# Recognizing elongation factor Ts with a helical minibinder

Elongation factor Ts presents a surface of mixed chemistry, where lysine and arginine lie beside methionine, alanine and leucine. A binder has to cover the nonpolar groups without stripping water from charges that it cannot pair. The candidate here is a minibinder of 91 residues.

Target sequence: MANYTAADVKRLRELTGAGMMACKKALEESGGDFDKAIEALRIKGAKDVGKRAERTAANGLIALAQDGDTSAVLLELNCETDFVAKNDKFQELAAELAGFVARTSPSDVPSLLSADYADGKTVSQVIEELSAVIGEKIELRRFAKVEGAYVASYMHKSDPDLPPTLGVLVELDKPNAEVAKDLAQQIAALAPKYISRDDVPADVVENERRIAKATAREEGKPEQALPKIVEGRLNGFFKDATLLGQPFVKDNKKTIQQVVDEAGVTVRRFVRFKVGQA

Starting binder: PSREELRRELEEIRREFEELFDEVQNMGDPAEAFDVLVYIYQELAFLKEIREGDFSARELAGFAAEEEGALREARRRAREARARIRRKRAQ

Modelled complex:
């Protein structure tokens, strides 16, 4: 009967983002076979399960270009191995490209790639030249520029031998260096998608409601209990998905809403890039 | 052990994770503690799903064993983070 362990359920949840009961059922129905369980979850229309797992294999770095406390750029440059991520010329190119974005404010990656960069060469040509020298594909995946009244950054190194693979920008409506640093670290750690509940699109909320209801039914919850169960799971979604709803990493007795209220600041926007993630 | 006993055991593990989270937060260097805080937070989220789910006594026993191991690992990582913070301050 039990051809899987608690560790298997936990690992499947980590790989897929699916709920615990859905993961349990998928493993039961698949006889403990991970590949079959993953496919079963995809067939049921659970979140974009397989694509997240595949993206975690990418390499590269996040580069920062910061101009005082009112403007900053994040840029993700990808490569095939940690060897290239450690390479000085790769890191120098990423830093120079982030600076170029800061100076020229291109509208998107295609525009950036075709821009004249140096010595009659486009950004794309400079990347291709380095790729040829190094022998690995190099990809400029994305960038973001944030300008505002106060912009702070946080760059995180999980591996001391590699450049940062996680970067955050946060914009406040007024200067507060300590709170901005705390918020950037919070965003890095707990990966919110939105600032507040009001920022979550209605279709996203209704989709989460639908999934919570379907999941509760698959778990055998009685129909008369579903409204309360669904509302509880929606509140959990908002708590995790919104910056303001999250417990503060530095003091979990406070929410981020309370931190910003006490400091008298408003979060205008944030950007979080992690190599290999959406 | 009964389902009730195992749920009490899992709740005690959850409390120990929360105490460790507070301890790691108080190390005074969130950048060095970052990976440990994320690890503990993810385990707390997992424990919440166990609490809210409908699981047999056998399943709960498996989760309790798994989470005892996770707690030992979290404590090991916390000790390593503290050592790194102390070395950084000594430089």
């Amino acid at each position: 009967m039990a051809n899987y362990t608690a560790a298997d359920v936990k690992r499947l949840r980590e790989l897929t983002g699916a709920g615990m009961m859905a993961c349990k059922k998928a493993l039961e129905e698949s006889g403990g076979d991970f590949d079959k369980a993953i496919e079963a979850l995809r067939i049921k229309g659970a979140k974009d399960v397989g694509k997240r797992a595949e993206r975690t294999a990418a390499n590269g770095l996040i580069a920062l270009a910061q101009d005082g406390d009112t403007s900053a750029v994040l840029l993700e440059l990808n490569c095939e191995t940690d060897f290239v991520a450690k390479n000085d010329k790769f890191q120098e190119l990423a830093a120079e490209l982030a600076g170029f974005v800061a100076r020229t404010s291109p509208s998107d990656v295609p525009s950036l790639l075709s821009a004249d960069y140096a010595d009659g060469k486009t950004v794309s040509q400079v990347i291709e030249e380095l790729s040829a020298v190094i022998g690995e594909k190099i990809e400029l995946r994305r960038f973001a520029k944030v300008e505002g009244a106060y912009v702070a950054s946080y760059m995180h190194k999980s591996d001391p031998d590699l450049p940062p693979t996680l970067g955050v920008l946060v914009e406040l409506d007024k200067p507060n260096a300590e709170v901005a640093k705390d918020l950037a670290q919070q965003i890095a750690a707990l990966a919110p998608k939105y600032i507040s509940r009001d920022d979550v699109p209605a279709d996203v909320v209704e989709n989460e409601r639908r999934i919570a209801k379907a999941t509760a039914r698959e778990e055998g919850k009685p129909e008369q209990a579903l409204p309360k169960i669904v509302e509880g799971r929606l509140n959990g979604f908002f708590k995790d998905a919104t910056l303001l709803g999250q417990p503060f990493v530095k003091d979990n007795k406070k929410t981020i809403q309370q931190v910003v209220d006490e400091a008298g600041v408003t979060v205008r926007r944030f950007v979080r890039f992690k190599v290999g993630q959406a | 052990p009964s389902r009730e006993e195992l749920r009490r055991e899992l709740e005690e593990i959850r409390r120990e994770f929360e105490e460790l989270f507070d301890e790691v937060q108080n190390m005074g260097d969130p950048a060095e503690a970052f990976d440990v805080l994320v690890y503990i937070y993810q385990e707390l989220a997992f424990l919440k799903e166990i609490r809210e789910g409908d699981f047999s006594a056998r399943e709960l026993a498996g989760f309790a064993a798994e989470e005892e191991g996770a707690l030992r690992e979290a404590r090991r990582r916390a000790r390593e983070a503290r050592a790194r913070i102390r070395r950084k301050r000594a430089q």

Every structure and every verdict on binding is computed, not measured. Each round is compared with the parent sequence, the best design up to that point, and all swaps are in the binder.

## Round 1: Gln25Glu

The Gln25Glu swap is predicted to leave the binder less able to bind its target. Gln25, in helix 1, lies against target Lys250 and hydrogen-bonds to its backbone. The variant cannot be placed reliably, so the explanation is an inference: glutamate keeps the shape of glutamine but lacks its hydrogen-bond donor. Gln25 stays.

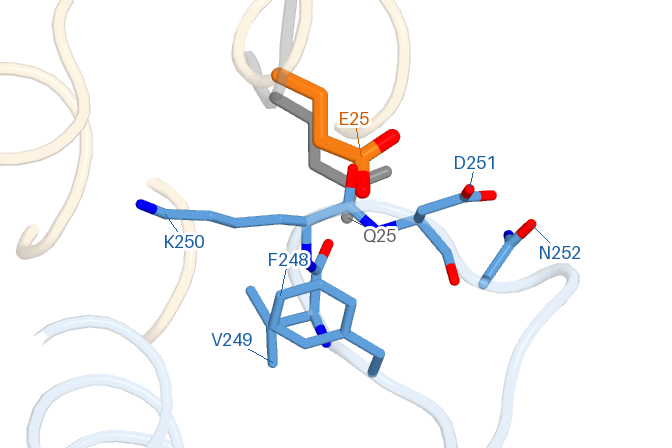
Gln25Glu near target Val249, Lys250 and Asn252, with the old side chain gray, the new one orange and target residues blue. Here and below, any dashes link polar atoms that lie close in one sampled model; the text goes by what most predictions agree on, which may be fewer bonds.

## Round 2: Glu43Tyr

Incorporating Glu43Tyr is expected to reduce affinity. Glu43, in helix 2, forms a salt bridge with target Lys10. No dependable arrangement emerges for the variant, but a neutral ring cannot replace that charge pair, which may explain the loss. The swap is dropped.

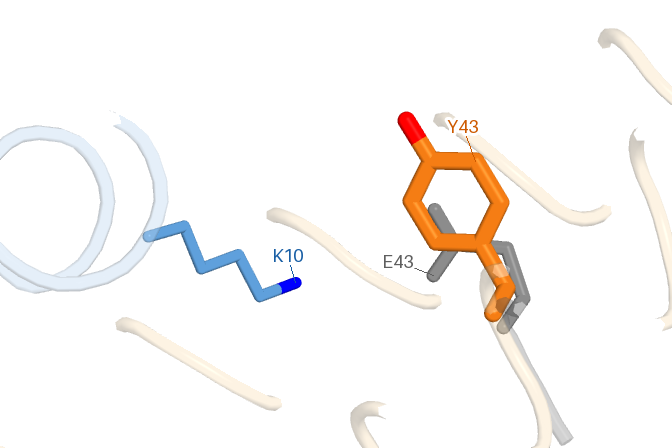
Glu43Tyr beside target Lys10.

## Round 3: Phe63Ile

Phe63Ile is predicted to weaken binding. From helix 3, Phe63 covers target Ala6, Val9 and Met20. Isoleucine is also nonpolar, but its shorter, branched side chain may not span this patch, although the variant's contacts are uncertain. Phe63 is retained.

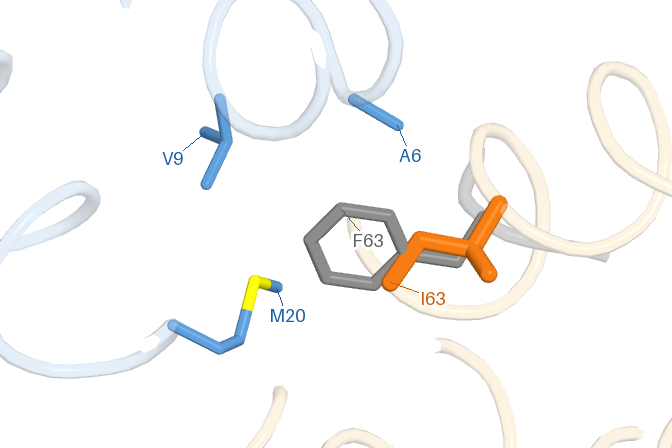
Phe63Ile with target Ala6, Val9 and Met20.

## Round 4: Gly53Glu

In the modelling, Gly53Glu appears to be neutral. This loop glycine only grazes target Met21, and glutamate finds no lasting partner. Binder Asp54 gains contact with Met21, while binder Glu49 loses its hydrogen bond to the target's Met20 backbone, changes that may offset each other. The parent sequence stands.

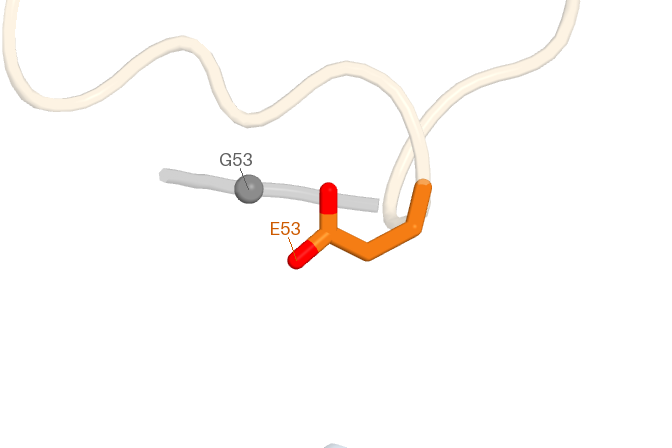
Gly53Glu, with the old binder laid onto the new pose and no target residue close enough to draw.

## Round 5: Ala45Thr

The Ala45Thr variant is predicted to be about as able to bind as the parent sequence. Either residue at this helix 2 position merely brushes target Arg13. Elsewhere, binder Phe34 picks up target Tyr154 and binder Glu49 loses its backbone hydrogen bond to the target. The swap is not kept.

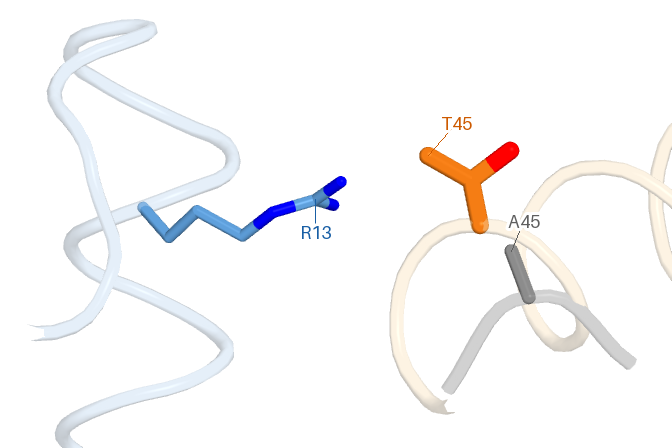
Ala45Thr beside target Arg13.

## Round 6: Glu49Tyr

Introducing Glu49Tyr is expected to lower affinity. Glu49, in helix 2, rests against target Arg13 and Met20, pairing with the charge of the first and hydrogen-bonding to the backbone of the second. Tyrosine probably cannot fill both roles, though the variant's placement is unresolved. Glu49 remains.

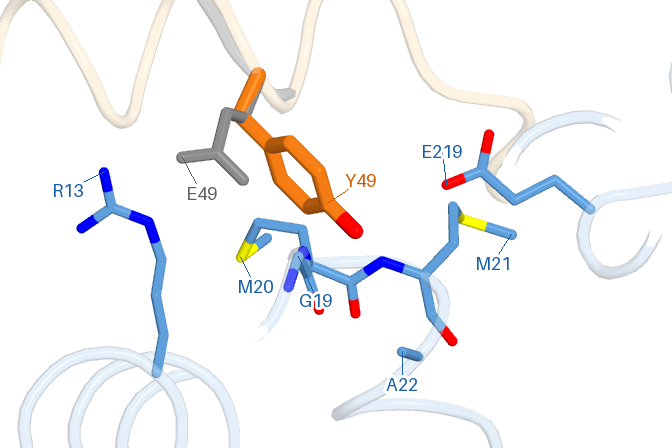
Glu49Tyr near target Arg13, Met20 and Met21, with the variant laid onto the earlier design's pose.

## Round 7: Phe34Gln and Glu67Lys

Together, Phe34Gln and Glu67Lys are predicted to weaken binding. Phe34, in helix 2, sits against target His156 and Ala189, while Glu67, in helix 3, pairs with target Lys10. The variant yields no trustworthy complex. Losing the ring, setting a positive charge near a lysine, or both could be responsible. Neither swap is kept.

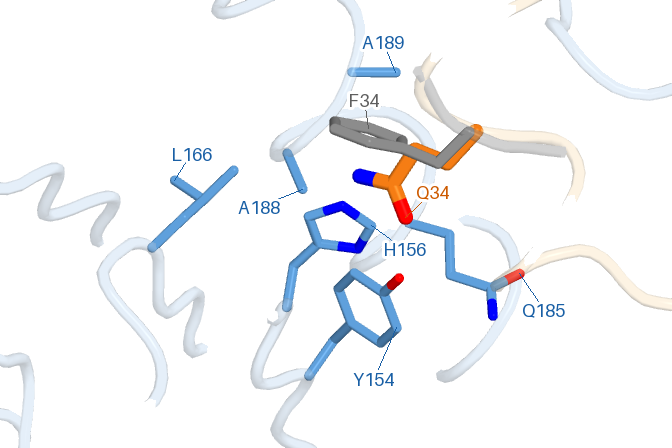
Phe34Gln near target Tyr154, His156 and Ala189, with the variant laid onto the earlier design's pose.

## Round 8: Tyr41Met and Glu67Arg

As modelled, Tyr41Met with Glu67Arg appears to compromise binding. Tyr41, in helix 2, contacts target Leu190 and Pro247, and the variant's contacts cannot be established. Reversing the charge opposite target Lys10 is a suspect shared with the previous round, but trading a rigid ring for flexible methionine may also matter. Both swaps are set aside.

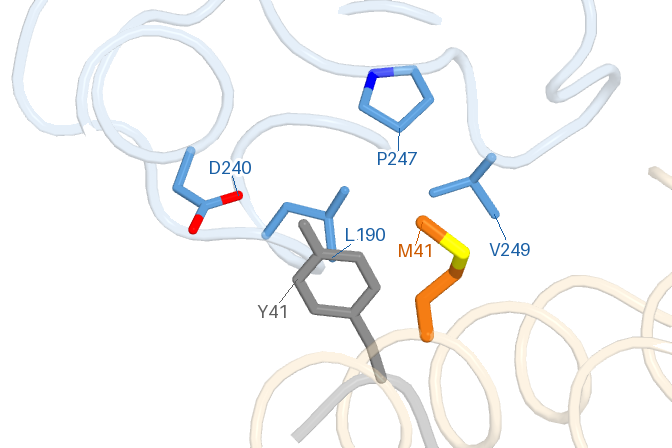
Tyr41Met with target Leu190, Asp240, Pro247 and Val249.

## Round 9: Ala31Asn

Ala31Asn is predicted to leave the binder better able to bind. Alanine at this helix 2 position has no persistent contact, whereas the asparagine amide hydrogen-bonds to target Lys250, a plausible source of the gain. Binder Gln25 also meets target Asn252, although binder Asp35 loses its hydrogen bond to target His156 and binder Glu43 approaches the like charge of target Glu14. The variant becomes the parent sequence.

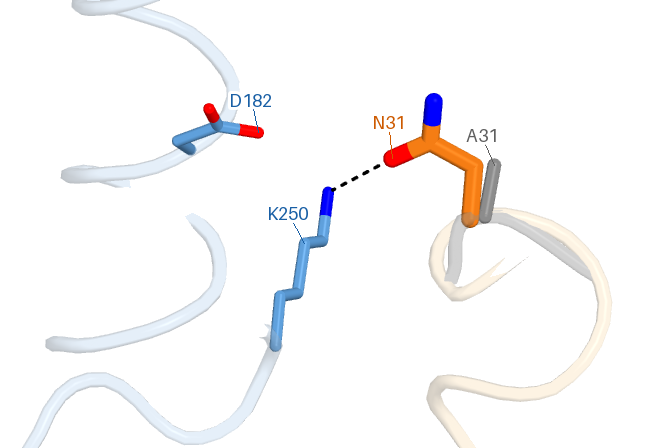
Ala31Asn near target Asp182 and Lys250, with the old binder laid onto the new pose.

## Round 10: Val38Phe

Incorporating Val38Phe is expected to boost affinity greatly. Valine, in helix 2, reaches only target Ala189, while phenylalanine also contacts His156, Leu166 and Ala188. The ring seems to fill a largely nonpolar space that valine leaves open.

Other contacts shift too. Binder Phe34 gains target Tyr154, binder Tyr41 gains target Ala189, and binder Phe21 moves from target Asn252 to Val249. Binder Glu66 loses its salt bridge to target Lys10. Phe38 is carried forward.

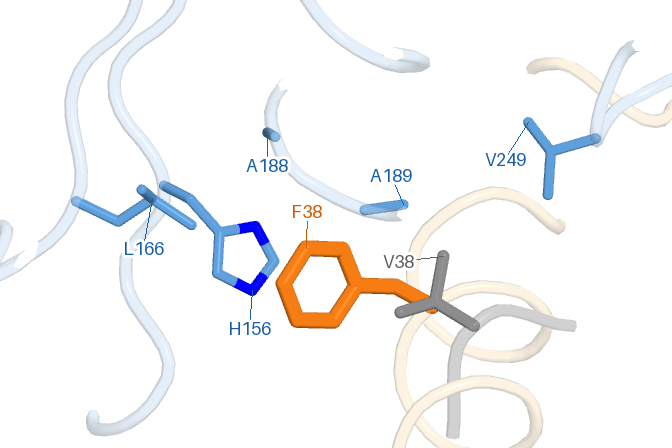
Val38Phe among target His156, Leu166, Ala188 and Ala189.

## Round 11: Phe21Leu and Pro30Gly

Phe21Leu and Pro30Gly are jointly predicted to strengthen binding. Phe21 in helix 1 and Pro30 in a loop lie against target Val249 and Lys250, respectively, but their replacements only skim the target. These direct contacts do not explain the gain.

Resettling of the neighbors might. Binder Leu37 shifts from target Val249 to Lys250, binder Tyr41 gains Val249, and binder Glu66 recovers its salt bridge, although binder Gln25 and Phe34 lose some packing. Neither swap can be credited alone, and both enter the parent sequence.

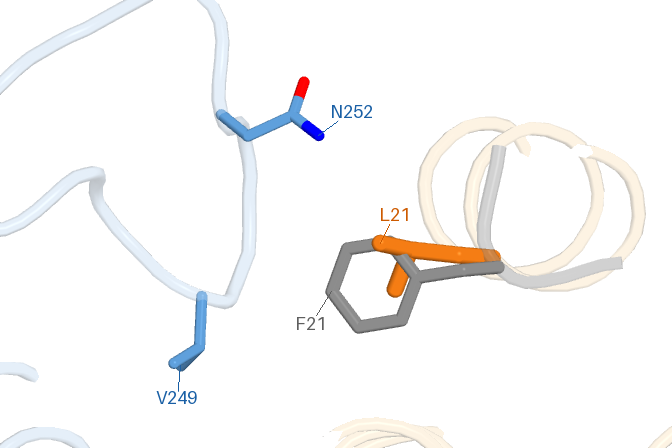
Phe21Leu with target Val249 and Asn252.

## Round 12: Phe38Ile and Asp54Thr

In the predictions, Phe38Ile with Asp54Thr appears to impair binding. Isoleucine retains target His156, Ala188 and Ala189 but misses Leu166. Binder Gln42 also loses its hydrogen bond to the Ala189 backbone, and binder Phe63 leaves target Val9. Loop position 54 makes only glancing contact in either form, so the lost ring is the likelier cause, though it is not isolated. Neither swap is adopted.

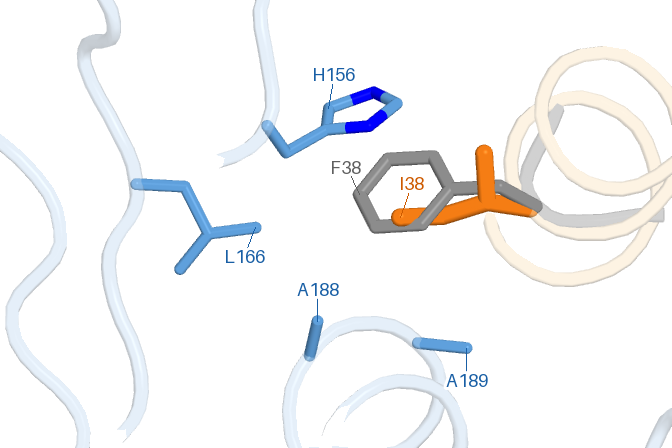
Phe38Ile among target His156, Leu166, Ala188 and Ala189.

## Round 13: Phe34Thr and Glu49Asp

The variant with Phe34Thr and Glu49Asp is predicted to be far less able to bind. Phe34 now covers target Tyr154, Gln185, Ala189 and Val249, whereas threonine hardly reaches the surface. Aspartate keeps the salt bridge to target Arg13 and contact with Met20 but loses the backbone hydrogen bond, perhaps because it is shorter. Binder Asn31 also loses its bond to target Lys250. Either swap may contribute, and both are dropped.

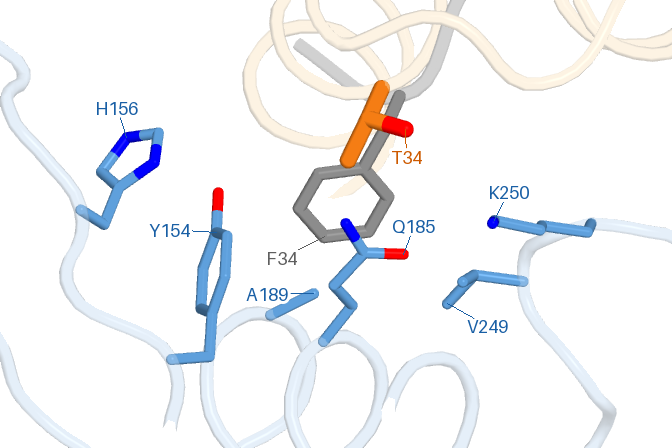
Phe34Thr near target Tyr154, Gln185, Ala189, Val249 and Lys250.

## Round 14: Ala45Leu

Introducing Ala45Leu is expected to leave affinity about the same. Like alanine and threonine, leucine scarcely meets target Arg13, suggesting that extra bulk here buries little. The parent sequence is unchanged.

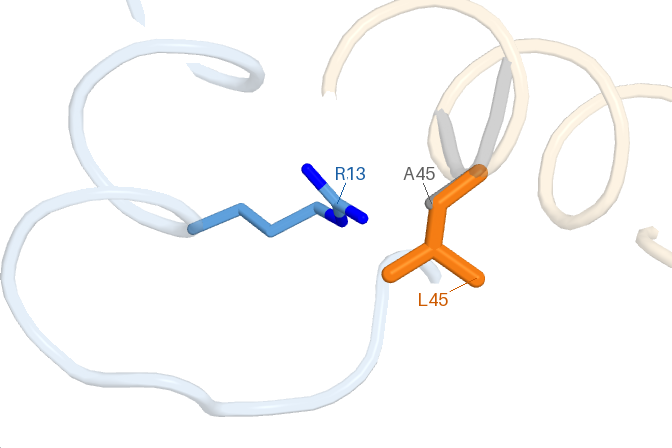
Ala45Leu beside target Arg13.

## What this target wants from a binder

The best design of the series carries Phe21Leu, Pro30Gly, Ala31Asn and Val38Phe. It is predicted to bind far better than the start, and its interface is modelled with confidence.

Final binder: PSREELRRELEEIRREFEELLDEVQNMGDGNEAFDVLFYIYQELAFLKEIREGDFSARELAGFAAEEEGALREARRRAREARARIRRKRAQ

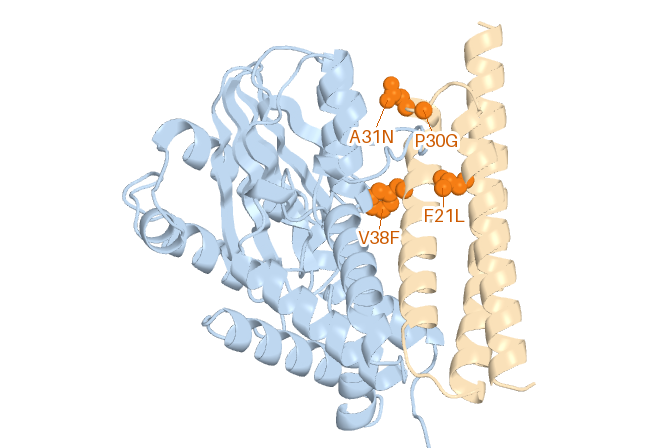
The whole final complex, with the target pale blue, the binder pale orange and side chains that differ from the start as orange spheres.

The predictions favor a binder that engages two regions. Around target His156, Leu166 and Ala189, they favor aromatic side chains on helix 2. Phe38 has the clearest support, while the evidence for Phe34 and Tyr41 comes from paired swaps. At the edge, the amides of binder Gln25 and Asn31 hydrogen-bond to the target loop bearing Val249 and Lys250, and binder Leu21 and Gly30 are favored as a pair.

On the target's N-terminal helices, the predictions favor rings bordered by acids. Binder Phe46, Phe55 and Phe63 surround target Met20, binder Glu43, Glu66 and Glu67 pair with target Lys10, and binder Glu49 and Glu59 pair with target Arg13 and Lys24, respectively. Single swaps support Glu43, Glu49 and Phe63.

The changes to avoid, on these predictions, are shrinking the interface rings, removing or reversing the paired negative charges, and turning the Gln25 amide into an acid. The larger side chains tried at peripheral binder positions 45 and 53 bring no predicted benefit.